# A nanobody against a Bacillota single-stranded DNA-binding protein

Target, single-stranded DNA-binding protein: MNTIVLMGRLARDPETKLTSTQKGQTKVSRFPLVVKRNRTSKAFVVMITAYGNNAEFVEKYLEKGIKIALSGELVISQIKDEQTGTASYYTEVIMDNVEFAEAKTKKEESDGFQPAEKRKIPFDIPEELEQEMPFR

Starting nanobody, numbered sequentially along the chain: EVKLVESGGGLVQPGGSLRLSCAASGSVWLIVKMGWYRQTPGKQRDLVADIANDDTTNYGDSVKGRFTISRDNTKNTVYLQMNSLKPEDTAVYYCYGIDFLGEKYWGQGTQVTVSS

Co-folded model of the target and the binder:
């Protein structure tokens, strides 16, 4: 059994592409998810990949700053260098199930007519974390 | 999508050193490996060095021990420290990246000339 459960916010708008699989062409979406560590104020980024119907959901409904809860498969993928034969590895989560983890916040709407005028800030994602994301 | 910009090229004497930089911008979270190729006129591009997200590095045989690749994730930048430069190292150096689907992205290139 291989299952991981994560809750966090999208650090970037997803990127969606068509890719070829053994079953033909399918959509793939990829986005970085900011996940808070349990017991600390620190956060880290996990790369999420979605295929098929999940990719369509991601493309249609998800954007930077949205909070989601997801389950998926933890995968360590390999890139092998054709010239040297050496391998490089990266970690990703292949999304199985997803749901919004934040209702329309009543606190934001309870401020009446001025929440949009206060500021244009990212959806509670620390600016330094956004700028320090790894190449993964 | 992903944009790669090289800097640091130029003219240097044999035995000298240069440091190349490659800054990545755009959808950089798609990239799983970055590095450098070089090309002399009339020849195909040859691998110089690359570095993956797990910090695994590869070097071409002709530069092992003289060149060092490193990265700074806070700046989305990869560096190539080139020491003990030889006239044979004269080439256009291209930054490249590979995304999670295996697609390659290339910079515009920076000229390195090793001459007395």
């Amino acid at each position: 059994m291989n299952t991981i459960v994560l809750m966090g916010r999208l650090a970037r708008d997803p990127e969606t592409k068509l890719t070829s699989t053994q079953k033909g062409q399918t959509k793939v979406s990829r986005f970085p998810l900011v996940v808070k560590r349990n017991r600390t104020s620190k956060a880290f980024v996990v790369m999420i990949t979605a295929y098929g119907n999940n990719a369509e959901f991601v493309e249609k409904y998800l954007e930077k700053g949205i909070k989601i809860a997801l389950s998926g498969e933890l995968v360590i993928s390999q890139i092998k260098d054709e010239q040297t034969g050496t391998a490089s590895y990266y970690t990703e989560v292949i999304m199985d199930n997803v749901e919004f983890a934040e209702a329309k916040t009543k606190k934001e709407e309870s401020d009446g007519f001025q929440p949009a005028e206060k500021r244009k800030i990212p959806f509670d994602i620390p600016e330094e974390l956004e700028q320090e994301m790894p190449f993964r | 999508e992903v944009k790669l910009v090289e800097s640091g090229g130029g003219l240097v004497q044999p035995g000298g050193s240069l440091r190349l930089s490659c800054a990545a911008s755009g959808s950089v979270w798609l990239i799983v490996k970055m590095g450098w190729y070089r090309q002399t006129p009339g020849k195909q591009r040859d691998l110089v060095a690359d570095i993956a997200n797990d910090d695994t590095t590869n070097y071409g045989d002709s530069v092992k021990g003289r060149f060092t690749i490193s990265r700074d994730n806070t700046k989305n930048t990869v560096y190539l420290q080139m020491n003990s430069l030889k006239p044979e190292d004269t080439a256009v150096y291209y930054c490249y990246g590979i995304d999670f689907l295996g697609e390659k992205y290339w910079g515009q290139g920076t000229q390195v000339t090793v001459s007395s």

Every structure and outcome here comes from a computer prediction, not a laboratory measurement.

## 1. I31P + D54Y

With I31P + D54Y, predicted affinity is much lower than for the starting design. The binder's I31 in CDR1 rests against target F135, while D54 in CDR2 grazes target S88 and Y89. The variant has no reliable pose. Proline may distort the loop or tyrosine may crowd the interface, but their effects cannot be separated.

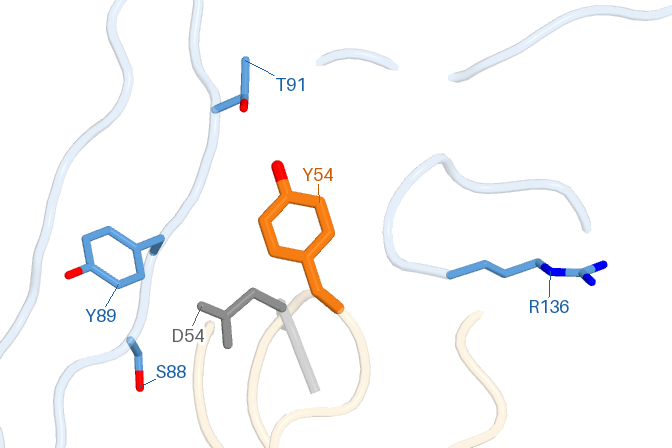
D54Y near target S88 and Y89, with the old side chain gray, the new one orange and target residues blue. Throughout, dashed lines are the polar contacts of just the one model drawn; some don't hold up in repeat predictions, and the text doesn't count them.

## 2. L30F + F100M

L30F + F100M is predicted to impair binding severely. In the incumbent, L30 in CDR1 lies against target E15 and R30. F100 in CDR3 contacts target V28, R30 and Y90, with a backbone hydrogen bond to Y90. No convincing complex emerges, and either the added bulk or the lost aromatic ring could be responsible.

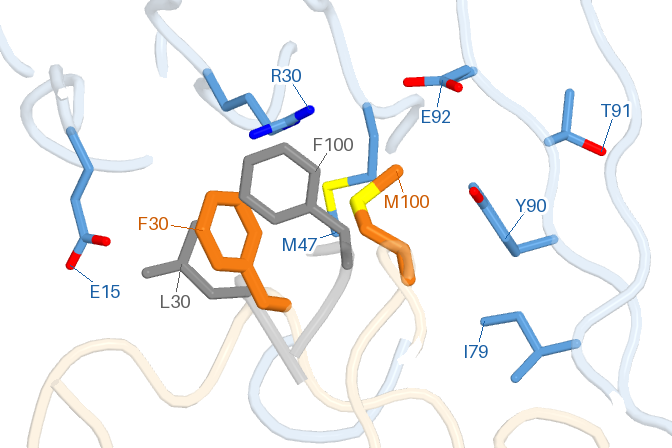
L30F + F100M near target E15, R30 and Y90.

## 3. L30T

L30T is predicted to be neutral, and the incumbent stays. Threonine keeps the contact with target E15 but loses target R30. Elsewhere, the binder's E1 gains a backbone hydrogen bond to target E15, and its V78 leaves target F135. Leucine's full reach appears dispensable.

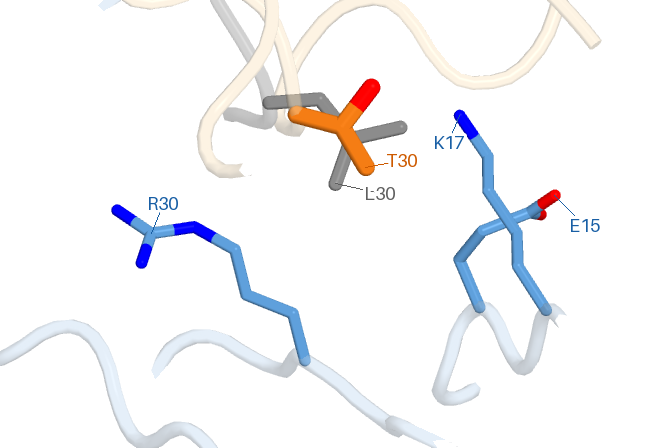
L30T near target E15, K17 and R30.

## 4. V28Y

Predicted affinity increases with V28Y, which becomes the incumbent. Valine at this CDR1 position scarcely reaches target F135, whereas tyrosine hydrogen-bonds to target R12 and packs against target F123. A long aromatic side chain with a polar tip can serve both partners, which probably outweighs the lost contact between the binder's W29 and target E15.

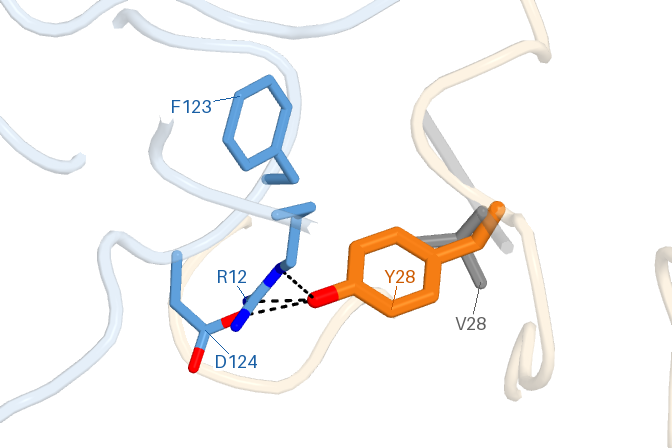
V28Y near target R12, F123 and D124.

## 5. V32R

V32R is expected to be a far weaker binder. The incumbent's V32 in CDR1 nestles against target I79 and Y90, and with arginine there is no dependable pose. A long, charged side chain probably fits this hydrophobic patch poorly.

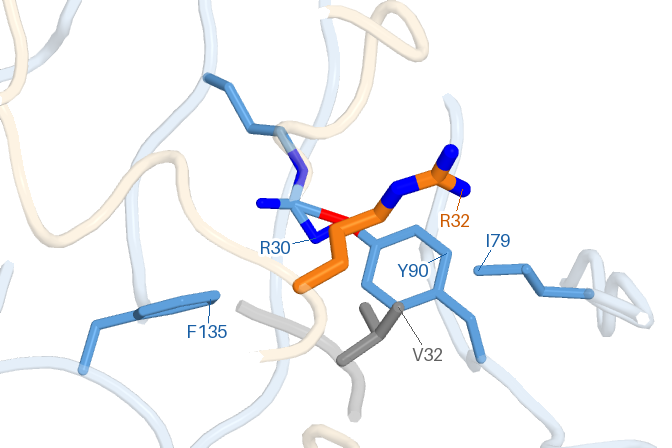
V32R near target I79 and Y90.

## 6. L30M + F100I

L30M + F100I is predicted to be strongly deleterious. It replaces the binder's leucine against target E15 and R30 and its phenylalanine against target V28, R30 and Y90, leaving no credible pose. Since binder position 30 tolerates threonine, suspicion falls on the missing ring at 100, although neither mutation is tested alone.

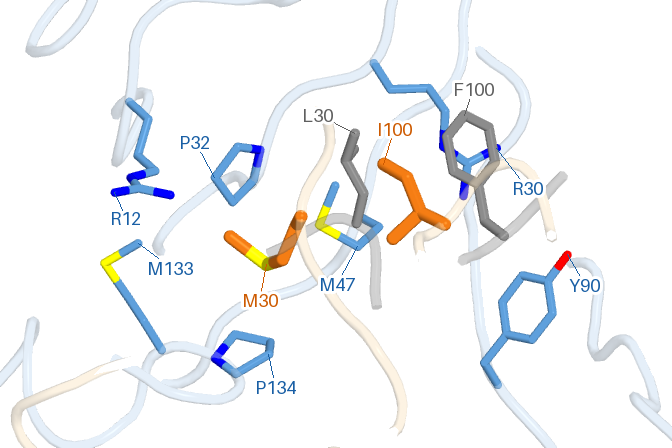
L30M + F100I near target R30, M47 and Y90.

## 7. D50E + L101M

Predicted affinity decreases sharply with D50E + L101M. In CDR2, glutamate gains a hydrogen bond to target T86 but, like the aspartate before it, sits near the negative target D81. In CDR3, methionine keeps leucine's contact with target K17 and trades target V28 for T19. The binder's N53 also gains a hydrogen bond to the backbone of target F135. These contacts do not explain so large a decline.

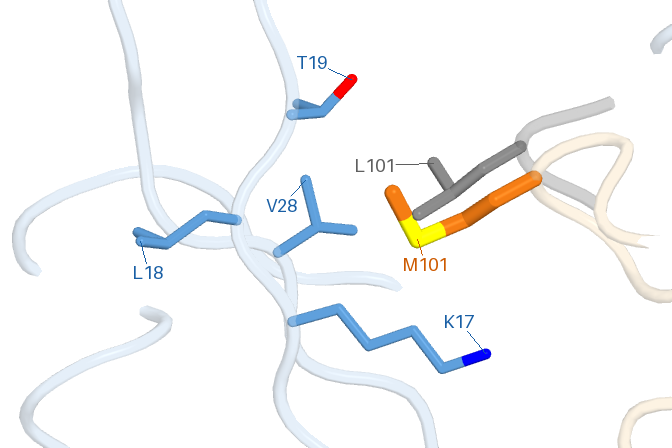
L101M near target K17, T19 and V28.

## 8. L30I + L101D

L30I + L101D is predicted to improve binding, and both mutations are carried forward. Isoleucine retains target E15 and releases target R30. Aspartate gives up leucine's contact with target V28 but forms salt bridges with target K17 and R30. Charge complementarity is a plausible source of the gain, though it is not isolated.

The pose also shifts. Binder K33, T56 and N58 gain contacts with target I79, S88 and D81, respectively, while binder F100 leaves target V28 and binder Y105 loses its hydrogen bond to target K17.

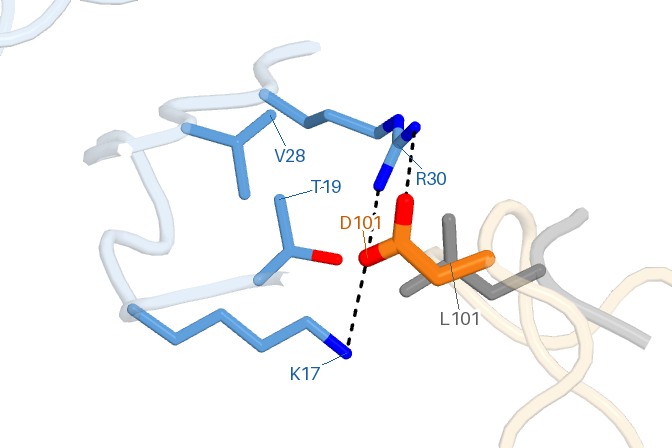
L101D near target K17, V28 and R30.

## 9. I30W

For I30W, predicted affinity is much lower. Isoleucine contacts target E15, while tryptophan spreads further, onto target residues including R12, P32 and M47. The pose changes: the binder's W29 is displaced from target R12 and P32, and its Y28 loses the hydrogen bond to R12. The new ring seems to win its contacts at its neighbors' expense.

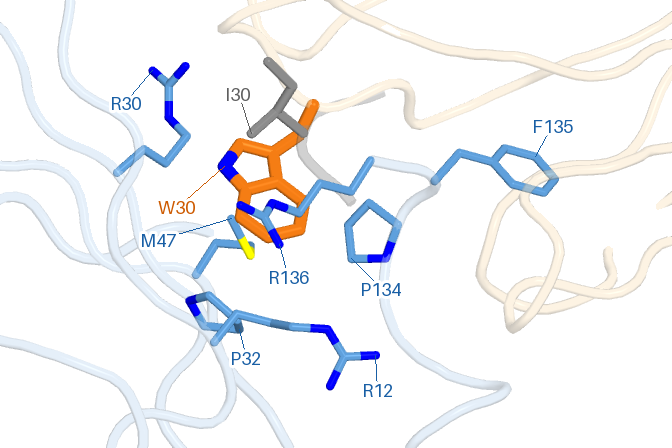
I30W near target R12, P32 and M47.

## 10. F100W

F100W is predicted to impair binding greatly. The incumbent's F100 now sits among target R30, M47, Y90 and E92, and tryptophan yields no trustworthy pose. Its fused rings may be too wide for this site.

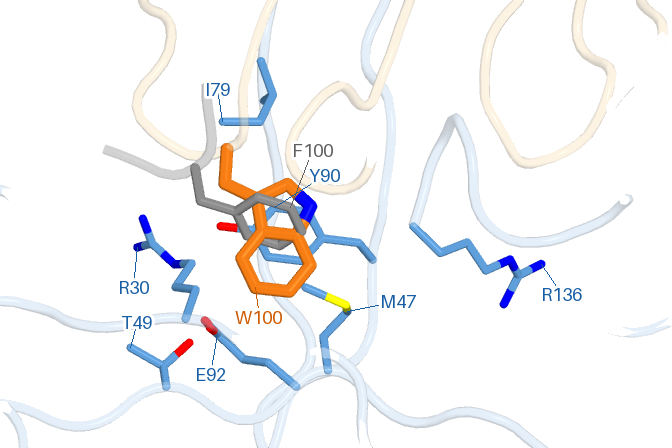
F100W near target R30, M47, Y90 and E92.

## 11. K33R

Predicted affinity decreases steeply with K33R. The binder's K33 in CDR1 leans on target I79, and the arginine variant cannot be placed with confidence. The charge is unchanged, so the broader guanidinium group may be the difficulty.

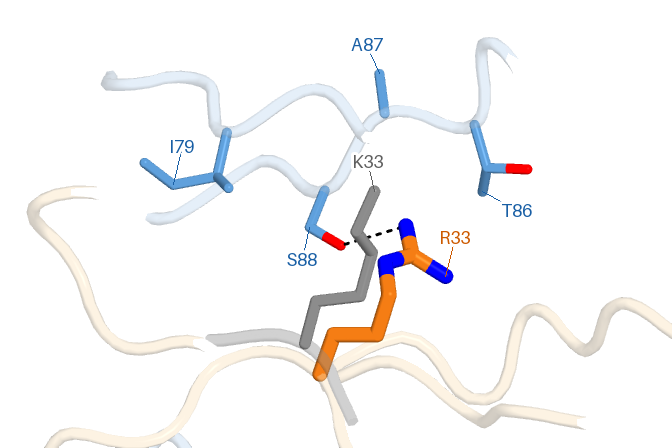
K33R near target I79, T86 and S88.

## 12. F100Y

F100Y is expected to be a stronger binder and takes over as the incumbent. Tyrosine preserves the packing against target R30, M47, Y90 and E92 and restores the backbone hydrogen bond to Y90, although the binder's N53 loses contact with target F135. The ring probably keeps phenylalanine's fit while its hydroxyl suits the partly polar surroundings, but no specific bond to that hydroxyl is evident.

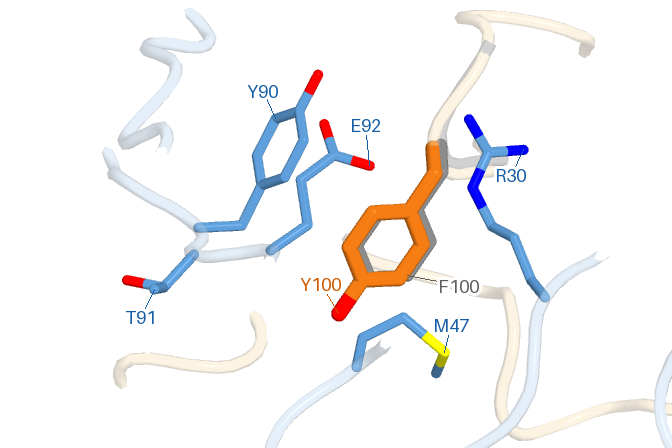
F100Y near target R30, M47, Y90 and E92.

## 13. K33P

K33P is predicted to be highly deleterious. Proline loses lysine's packing against target I79 and makes no lasting contact of its own. The nanobody shifts, gaining contacts with target T84 and T86 while its E1 and S27 lose contacts with target E15 and its Y28 loses the bond to target R12. Proline's constrained backbone may reshape CDR1. Together with K33R, this suggests that lysine's long, slender shape matters.

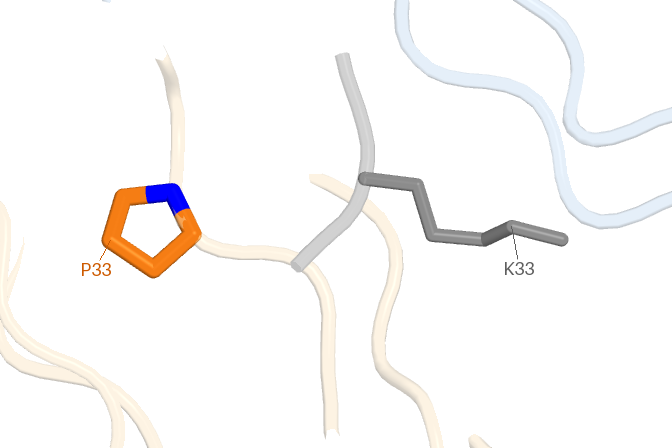
K33P, with the old binder superposed on the new pose and no target residue near enough to draw.

## 14. W29Q + V32F

With W29Q + V32F, predicted affinity is far lower. In CDR1, the incumbent's W29 covers target R12, P32 and M47, and its V32 meets target I79 and Y90. The variant finds no reliable pose. Removing a broad ring from one site or forcing one into the other could account for this.

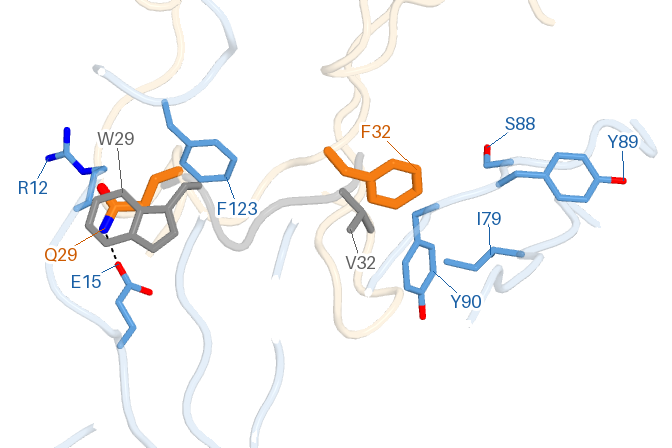
W29Q + V32F near target R12, I79 and Y90.

## 15. T56S

T56S is expected to be a weaker binder. Threonine in CDR2 packs against target S88, whereas serine only brushes target A87 and S88, and the binder's N58 loses its packing against target T84. Threonine's methyl group apparently helps seat this loop.

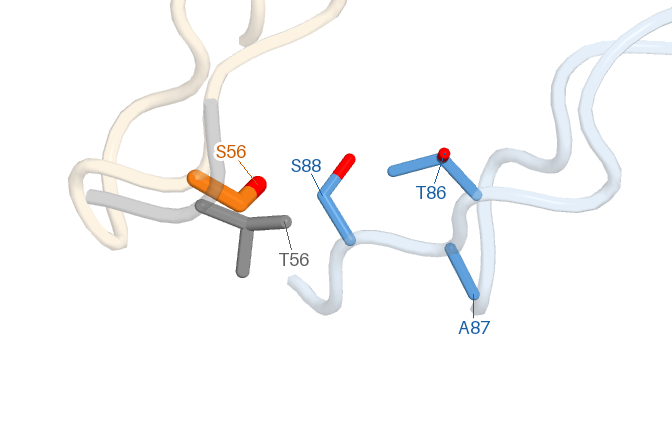
T56S near target T86, A87 and S88.

## 16. N58W

N58W is predicted to impair binding. Asparagine in CDR2 hydrogen-bonds to target D81, T84 and T86, while tryptophan merely rests against T84. The binder's D54 also loses its hydrogen bond to the backbone of target Y89. A compact amide, both donor and acceptor, seems better matched to this polar patch.

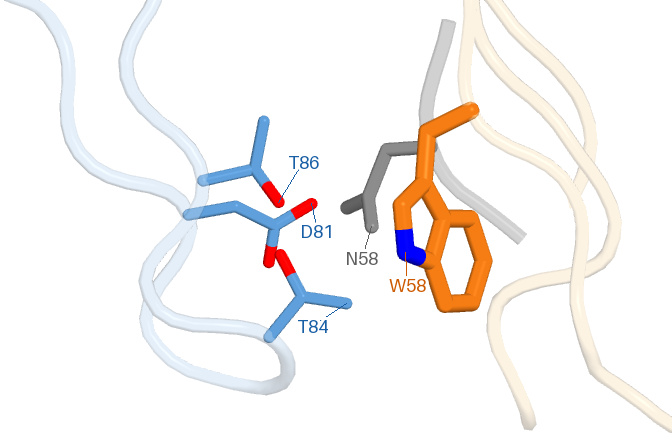
N58W near target D81, T84 and T86.

## What the target asks of a binder

The best design is variant 12, carrying V28Y + L30I + F100Y + L101D. Its interface is confidently modelled, and its predicted affinity is much higher than that of the starting nanobody.

Final sequence: EVKLVESGGGLVQPGGSLRLSCAASGSYWIIVKMGWYRQTPGKQRDLVADIANDDTTNYGDSVKGRFTISRDNTKNTVYLQMNSLKPEDTAVYYCYGIDYDGEKYWGQGTQVTVSS

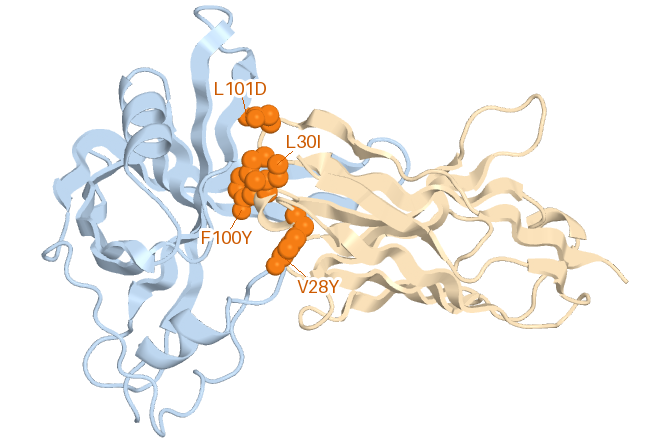
The whole final complex, with the target pale blue, the binder pale orange and side chains that differ from the start as orange spheres.

In CDR1, the predictions favor tyrosine at 28 to reach target R12 and F123, and a modest side chain at 30 beside target E15. They also support keeping W29 over target R12, P32 and M47, V32 against target I79 and Y90, and K33 against I79, although W29 is only tested in a paired mutation.

In CDR2, they favor T56 against target S88 and the small, polar N58 among target D81, T84 and T86. In CDR3, they favor a single aromatic ring at 100, preferably tyrosine, among target R30, M47, Y90 and E92. Acidic side chains around it complement the target's positive charges: D99, D101 and E103 pair with target K17, and D101 also with R30.

The predictions argue against tryptophan at binder positions 30, 58 and 100, arginine at 32 or 33, proline at 33, and trimming T56 to serine. Added bulk appears useful where it reaches a new partner without displacing the contacts around it.